Biochemist: The target is a sigma-70 family RNA polymerase sigma factor from the PVC group of bacteria: MAADSPNSDAPPPLSTERQEGFVRLLNEAHGLLLRYVMSLLGNRHDAEDVLQRSSVVMWRRFATFEPGTDFIAWATTVAFYEVRNFQRVTGRCQLKFDDELMHMLAAERVDLVRQWSRRTEALELCVEKLDRASRTLVEAVYTEGMPAHEVARQQGCAPKTIYNKLNFIRRALAECVQRRLAETTP

The starting design is a minibinder of 91 residues: MNFKYDYLLFVIFAEIFPDAFADVLTVEEADKFIKKIKKLNFKSKYTKKIVLKVLEQSKEQLKKMSDKEAKKEAGAVAFKLVQLLVKDNSN

Co-folded model of the target and the binder:
Amino acid sequence: MAADSPNSDAPPPLSTERQEGFVRLLNEAHGLLLRYVMSLLGNRHDAEDVLQRSSVVMWRRFATFEPGTDFIAWATTVAFYEVRNFQRVTGRCQLKFDDELMHMLAAERVDLVRQWSRRTEALELCVEKLDRASRTLVEAVYTEGMPAHEVARQQGCAPKTIYNKLNFIRRALAECVQRRLAETTP
Amino acid sequence: MNFKYDYLLFVIFAEIFPDAFADVLTVEEADKFIKKIKKLNFKSKYTKKIVLKVLEQSKEQLKKMSDKEAKKEAGAVAFKLVQLLVKDNSN
Repeated sequence: MAADSPNSDAPPPLSTERQEGFVRLLNEAHGLLLRYVMSLLGNRHDAEDVLQRSSVVMWRRFATFEPGTDFIAWATTVAFYEVRNFQRVTGRCQLKFDDELMHMLAAERVDLVRQWSRRTEALELCVEKLDRASRTLVEAVYTEGMPAHEVARQQGCAPKTIYNKLNFIRRALAECVQRRLAETTP
Repeated sequence: MNFKYDYLLFVIFAEIFPDAFADVLTVEEADKFIKKIKKLNFKSKYTKKIVLKVLEQSKEQLKKMSDKEAKKEAGAVAFKLVQLLVKDNSN
């Protein structure tokens, strides 16, 4: 049996060097961990709450993390159990899957989240190729959450006009993203 | 924001897999969608099993919800399914 790390329930403070290492690893992993938690919860606000709580647990248990090994795999294990606890305690997630399905989903999610990040990067590049008006419109609706009818009112046009523009932009972006992924996927 | 375009990305990929996600989780359409999924050639039998389990367990719970709640939860299911289908098809 590999030796256990120091007691993780109430460990002494880590050295300054280890504290700084944890902060760097967590900052680098933050986006991927948030996507992982979102994939299990389906709600951004709940996912941010759970990830914040998971980060506290990760900090307390960082002495148990073997340097040089996969931080994401270790961190997603911590986050998985915090998701399960959140669902049990709050009842806020209205869909409940049995334990077998939850474990199957967890086993798939690390690779899904990594591949999803590649797609997000492709989308960012494709959005940058849009003209300014199109980029502003798509970001207002999909990033800032402004309802399309509100955008139409502000621009003095019919809501149908905005829906048609968004439909065209989404189709252009889909084609662009798929093309970029085909170039990088063997 | 770390996930600035995640919602946009989801919408785009849901459109690549049309029709099934808008109405997949009404009772009448869920059974048709499940039959279609059973006939699809997944590259991973394990992934297919996950997709079917998500659909079957979601269907029963969505029947018990109000229309507003069911629509919200169906969106969460659609997000999970899009990620799984995109992964299976990208191999």

How does it sit on the target?

Structural biologist: The structures and effects here all come from a prediction model, so real binding may differ. Binder helix 1 and the loop before it lie against target helices bearing W116, L123, Y142 and L173. Binder helices 3 and 4 cover the target loop from Q94 to D98 and the helical stretch after it. Each variant is compared with the reference, meaning the best design so far.

Biochemist: What does Q57E do in binder helix 3?

Structural biologist: Q57 rests against target F97 and L101 and hydrogen bonds to both the side chain and backbone of D98. The substitution is predicted to be harmful. The variant has no reliable placement, so its contacts are unknown. Glutamate lacks the amide's hydrogen bond donor and would bring negative charge beside D98, which probably explains the loss.

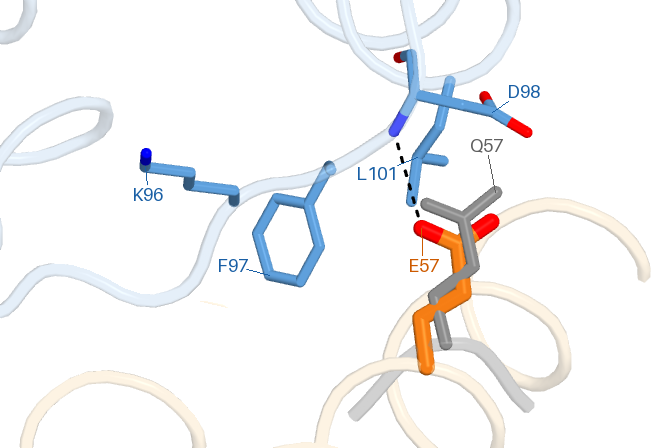
Binder Q57E, with the old side chain in gray, the new one in orange, and target K96, F97, D98 and L101 in blue. The close-ups each come from a single predicted structure, whose polar contacts are dashed; the text follows the consensus of the predictions, so the two can differ.

Biochemist: And F3V, in the binder's opening loop?

Structural biologist: F3 lies against target G31, L34, R35 and M38. The modelled interaction stays about the same, and the reference is kept. Valine only grazes target R35 and R44. Elsewhere, binder N2 and K80 gain hydrogen bonds to target E124 and the S39 backbone, while binder K4 loses its bond to T143. These shifts may offset the missing ring.

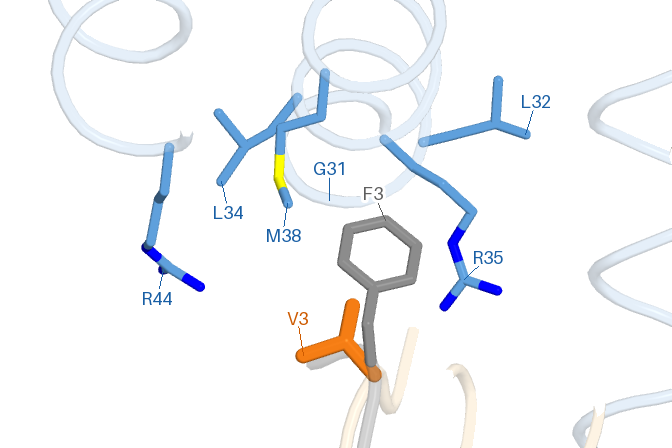
Binder F3V with target G31, L34, R35, M38 and R44.

Biochemist: What about F3D together with L9V?

Structural biologist: Besides that phenylalanine, this replaces L9 of binder helix 1, which nestles among target W116, R119, T120 and L123. The modelled interaction gets weaker, and the binder's position becomes uncertain. Aspartate may suit the largely nonpolar patch poorly, or valine may be too short for leucine's place, but the effects cannot be separated.

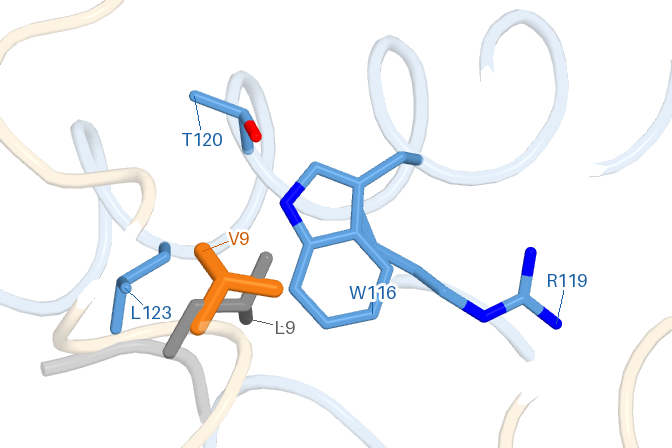
Binder L9V with target W116, R119, T120 and L123.

Biochemist: And F3D paired with E15L?

Structural biologist: E15, in binder helix 1, lies along target R170 and forms a salt bridge with it. This pair is predicted to be harmful, with no trustworthy pose to inspect. Leucine cannot keep that bridge. F3D appears in both weakened pairs, which makes it a suspect, but it is never tried alone.

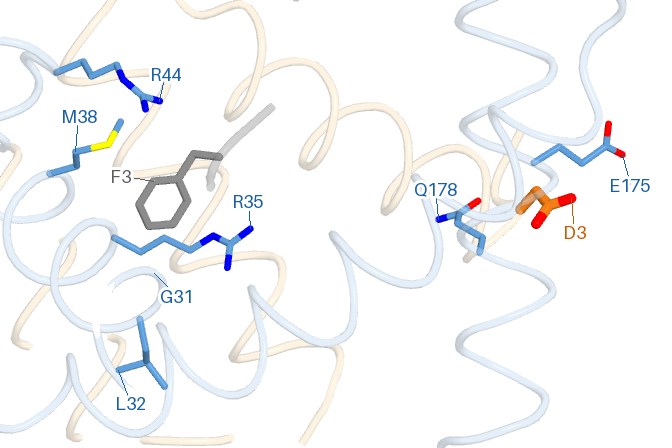
Binder F3D, laid onto the reference pose, with target G31, R35, M38 and R44.

Biochemist: How does Q61R fare in binder helix 3?

Structural biologist: Q61 touches L95 and K96 in the target loop and hydrogen bonds to the K96 backbone. With arginine, the modelled interaction gets weaker. The binder cannot be placed with confidence, but a longer, charged side chain plausibly fails to reproduce the amide's fit against that backbone.

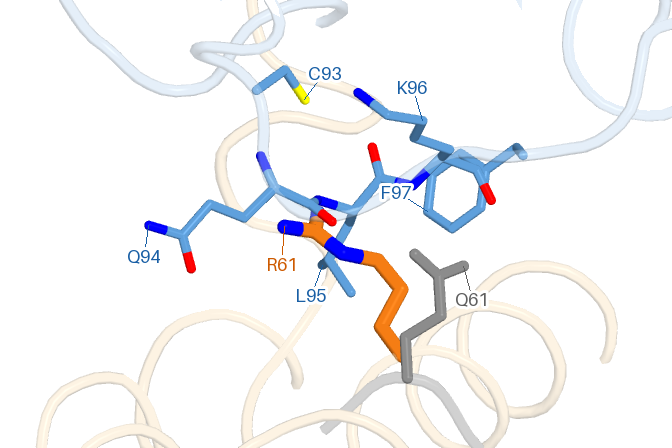
Binder Q61R, laid onto the reference pose, with target Q94, L95, K96 and F97.

Biochemist: What happens with K87Y in binder helix 4?

Structural biologist: K87 forms a salt bridge with target E108 and leans on D111 and L112. Tyrosine is predicted to be harmless, though no improvement, so it is not kept. It hydrogen bonds to E108 and touches the same neighbours, suggesting that a positive charge is dispensable here.

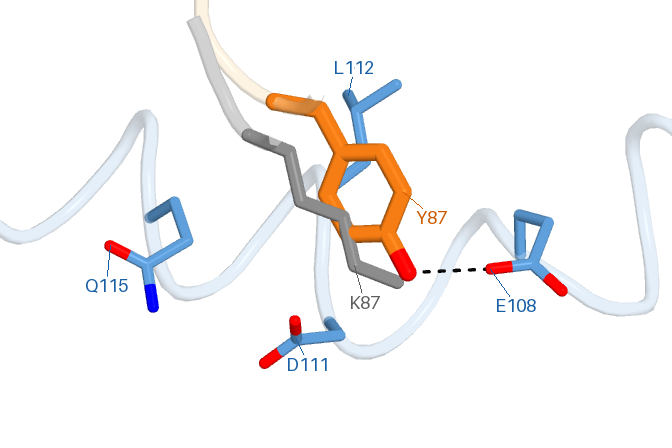
Binder K87Y with target E108, D111, L112 and Q115.

Biochemist: And K72L, in the same helix?

Structural biologist: Binder K72 has no consistent contact with the target. The modelled interaction is essentially unchanged, and the starting design remains the reference. Leucine finds no steady partner either, which probably explains the indifference. Binder F10 now meets target W116 and binder K80 bonds to the target S39 backbone, without evident benefit.

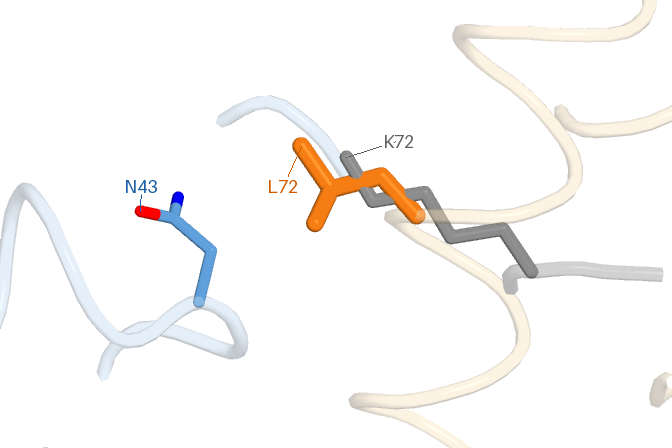
Binder K72L with target N43.

Biochemist: What about K80L, further along that helix?

Structural biologist: Binder K80 rests on target F97. This substitution is predicted to be helpful, and the variant becomes the reference. Leucine settles against target L105 instead. A compact nonpolar side chain likely suits that neighbour and avoids the cost of partly burying a charge.

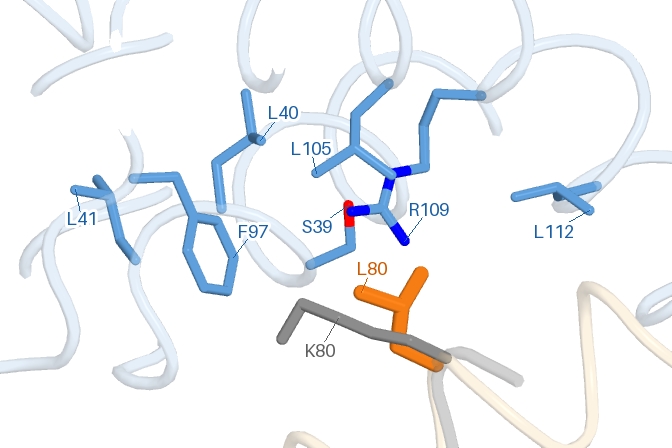
Binder K80L with target F97, L105, R109 and L112.

Biochemist: What does L80W do at that position?

Structural biologist: It replaces the leucine touching target L105, and the modelled interaction gets weaker, so leucine stays. Tryptophan reaches target L40 and R109 as well as L105. Elsewhere, binder M1 and F13 gain contacts, while binder D6 loses a hydrogen bond to target W116. The bulky ring may nudge the binder out of its preferred seating, so touching more need not mean fitting better.

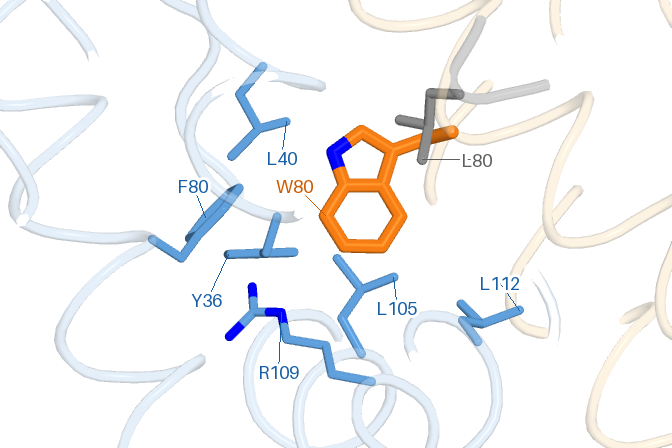
Binder L80W with target L40, L105, R109 and L112.

Biochemist: And K49E, in binder helix 3?

Structural biologist: In this reference, K49 forms a salt bridge with target E100 and lies against M104. Reversing the charge is predicted to be harmless, and the reference stands. Glutamate still touches M104, but sits near the like charge of E100. Perhaps water screens this pairing enough that it matters little.

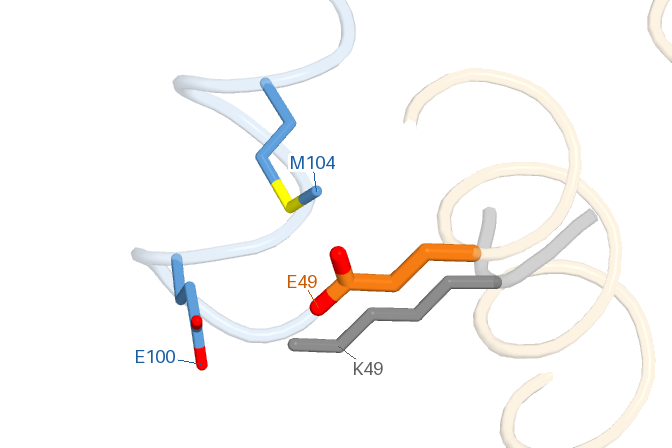
Binder K49E with target E100 and M104.

Biochemist: How about I16Q in binder helix 1?

Structural biologist: I16 only brushes target Q178. The modelled interaction gets stronger, so I16Q joins K80L in the reference. Glutamine also makes just a glancing contact with Q178. Elsewhere, binder F13 reaches target V177 and binder K87 reaches target Q115, while binder D6 loses its bond to W116. The local contacts do not explain the gain, though a polar residue may suit the interface's edge.

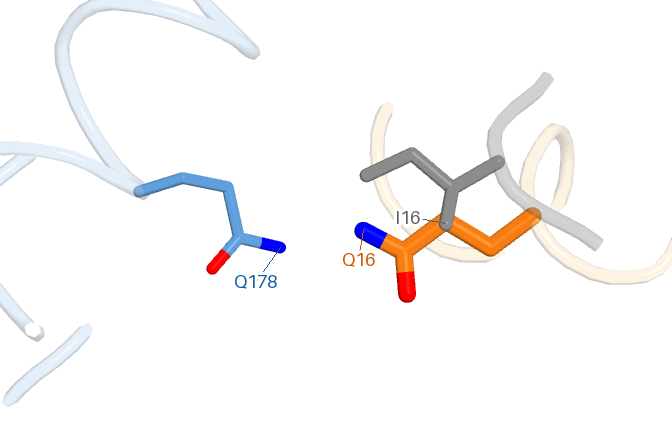
Binder I16Q with target Q178.

Biochemist: What comes of N2R with L80N?

Structural biologist: N2, in the binder's opening loop, touches and hydrogen bonds to target E124, while binder L80 sits on target L105. Together the substitutions are predicted to be harmful. Arginine scarcely reaches E124, and asparagine trades the L105 contact for hydrogen bonds to target R109 and the S39 backbone. Losing nonpolar packing is a plausible cause, but either substitution could be responsible.

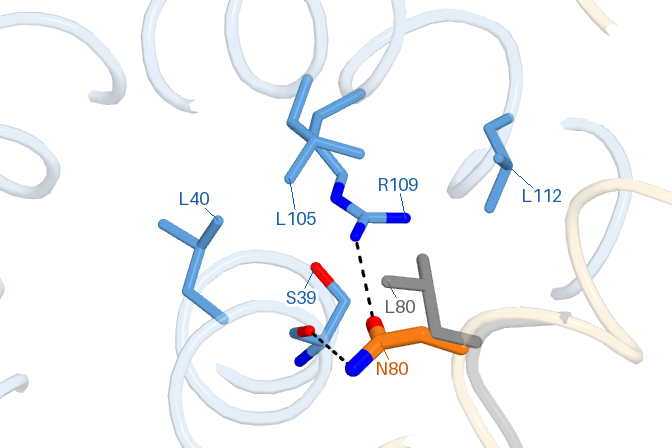
Binder L80N with target S39, L105 and R109.

Biochemist: And D6L, in binder helix 1?

Structural biologist: D6 makes a salt bridge with target R35. The modelled interaction gets weaker with leucine, so aspartate is retained. Leucine touches target M38 instead, which apparently does not make up for the lost charge pairing.

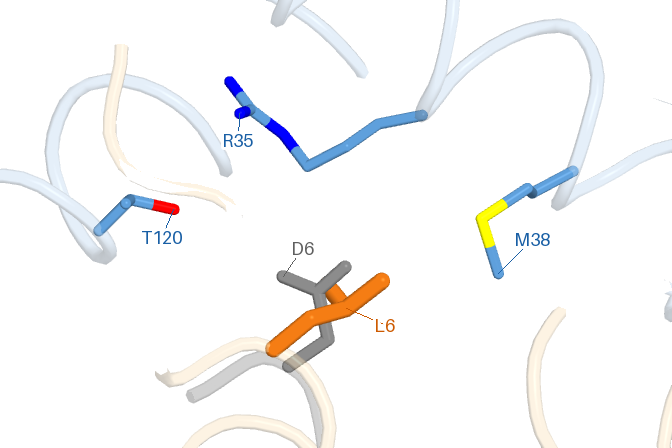
Binder D6L with target R35, M38 and T120.

Biochemist: What does M65N do, in the loop between binder helices 3 and 4?

Structural biologist: M65 lies across target Q94 and L95. The substitution is predicted to be very harmful. Asparagine holds no steady contact, binder E73 lets go of L95, and binder K49 and K87 lose salt bridges to target E100 and D111. Methionine's long nonpolar side chain seems to pin the target loop in a way a short amide cannot.

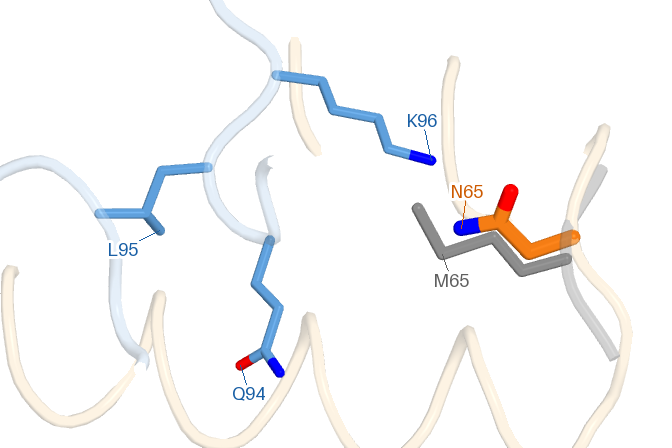
Binder M65N with target Q94, L95 and K96.

Biochemist: What about F10Y with F13M, both in binder helix 1?

Structural biologist: F10 skims target W116, while F13 contacts target W116, R119 and V177. The modelled interaction gets stronger, and both substitutions enter the reference. Tyrosine now lies against W116, and methionine keeps only the W116 contact. Binder K4 also loses its backbone hydrogen bond with target T143. A better fit around the tryptophan may be the reason, though neither substitution can be credited alone.

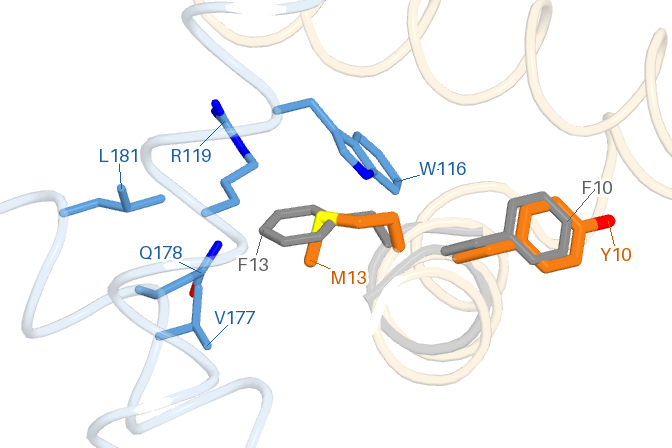
Binder F10Y and F13M with target W116, R119 and V177.

Biochemist: And L9E with E73V?

Structural biologist: Binder L9 sits among target W116, R119, T120 and L123, and E73 in binder helix 4 touches target Q94 and L95. Here the modelled interaction gets much weaker. Glutamate forms a salt bridge with R119 but loses L123, and valine keeps only L95. Binder M13 and M65 also come away from target W116 and L95, respectively. Burying a charge in leucine's place is a likely cost, although E73V may contribute.

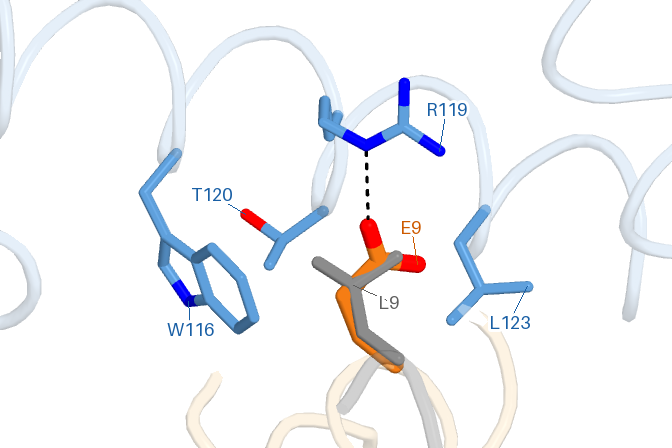
Binder L9E with target W116, R119, T120 and L123.

Biochemist: Which design comes out best overall?

Structural biologist: The one carrying F10Y, F13M, I16Q and K80L. Its modelled interaction is much stronger than the starting design's, and its interface is predicted with confidence. Its sequence is: MNFKYDYLLYVIMAEQFPDAFADVLTVEEADKFIKKIKKLNFKSKYTKKIVLKVLEQSKEQLKKMSDKEAKKEAGAVAFLLVQLLVKDNSN

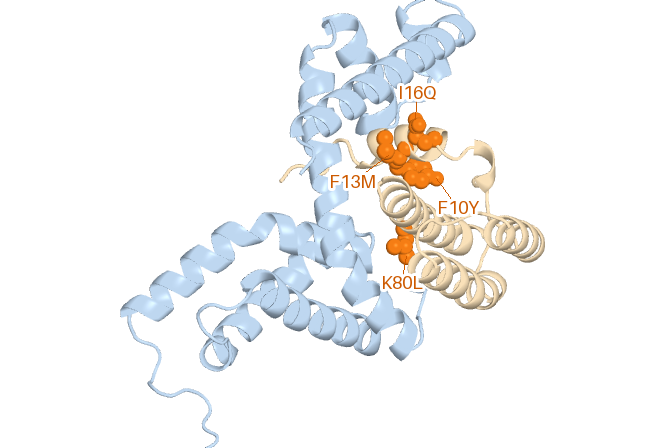
The whole final complex, with the target in pale blue, the binder in pale orange and the side chains that differ from the start as orange spheres.

Biochemist: So what does this target want from a binder?

Structural biologist: The predictions favor a largely nonpolar face on binder helix 1, with L9, Y10 and M13 around target W116. Binder Y5, L8 and I12 extend that face over the region of target L123 and L173, though no variant probes them. They also favor a medium-sized nonpolar residue at binder position 80, against target L105, and methionine at binder position 65, against target L95.

Among polar residues, they favor glutamines at binder positions 57 and 61 to bond with the target loop's backbone, aspartate at 6, and glutamine at the peripheral position 16. Binder positions 49, 72 and 87 tolerate the substitutions tried, and position 3 accepts valine.

On the binder, the predictions argue against glutamate at 57, arginine at 61, leucine at 6, tryptophan at 80 and especially asparagine at 65. Aspartate at 3, a shorter or charged residue at 9, and asparagine at 80 also look unfavorable, though that evidence comes only from paired substitutions.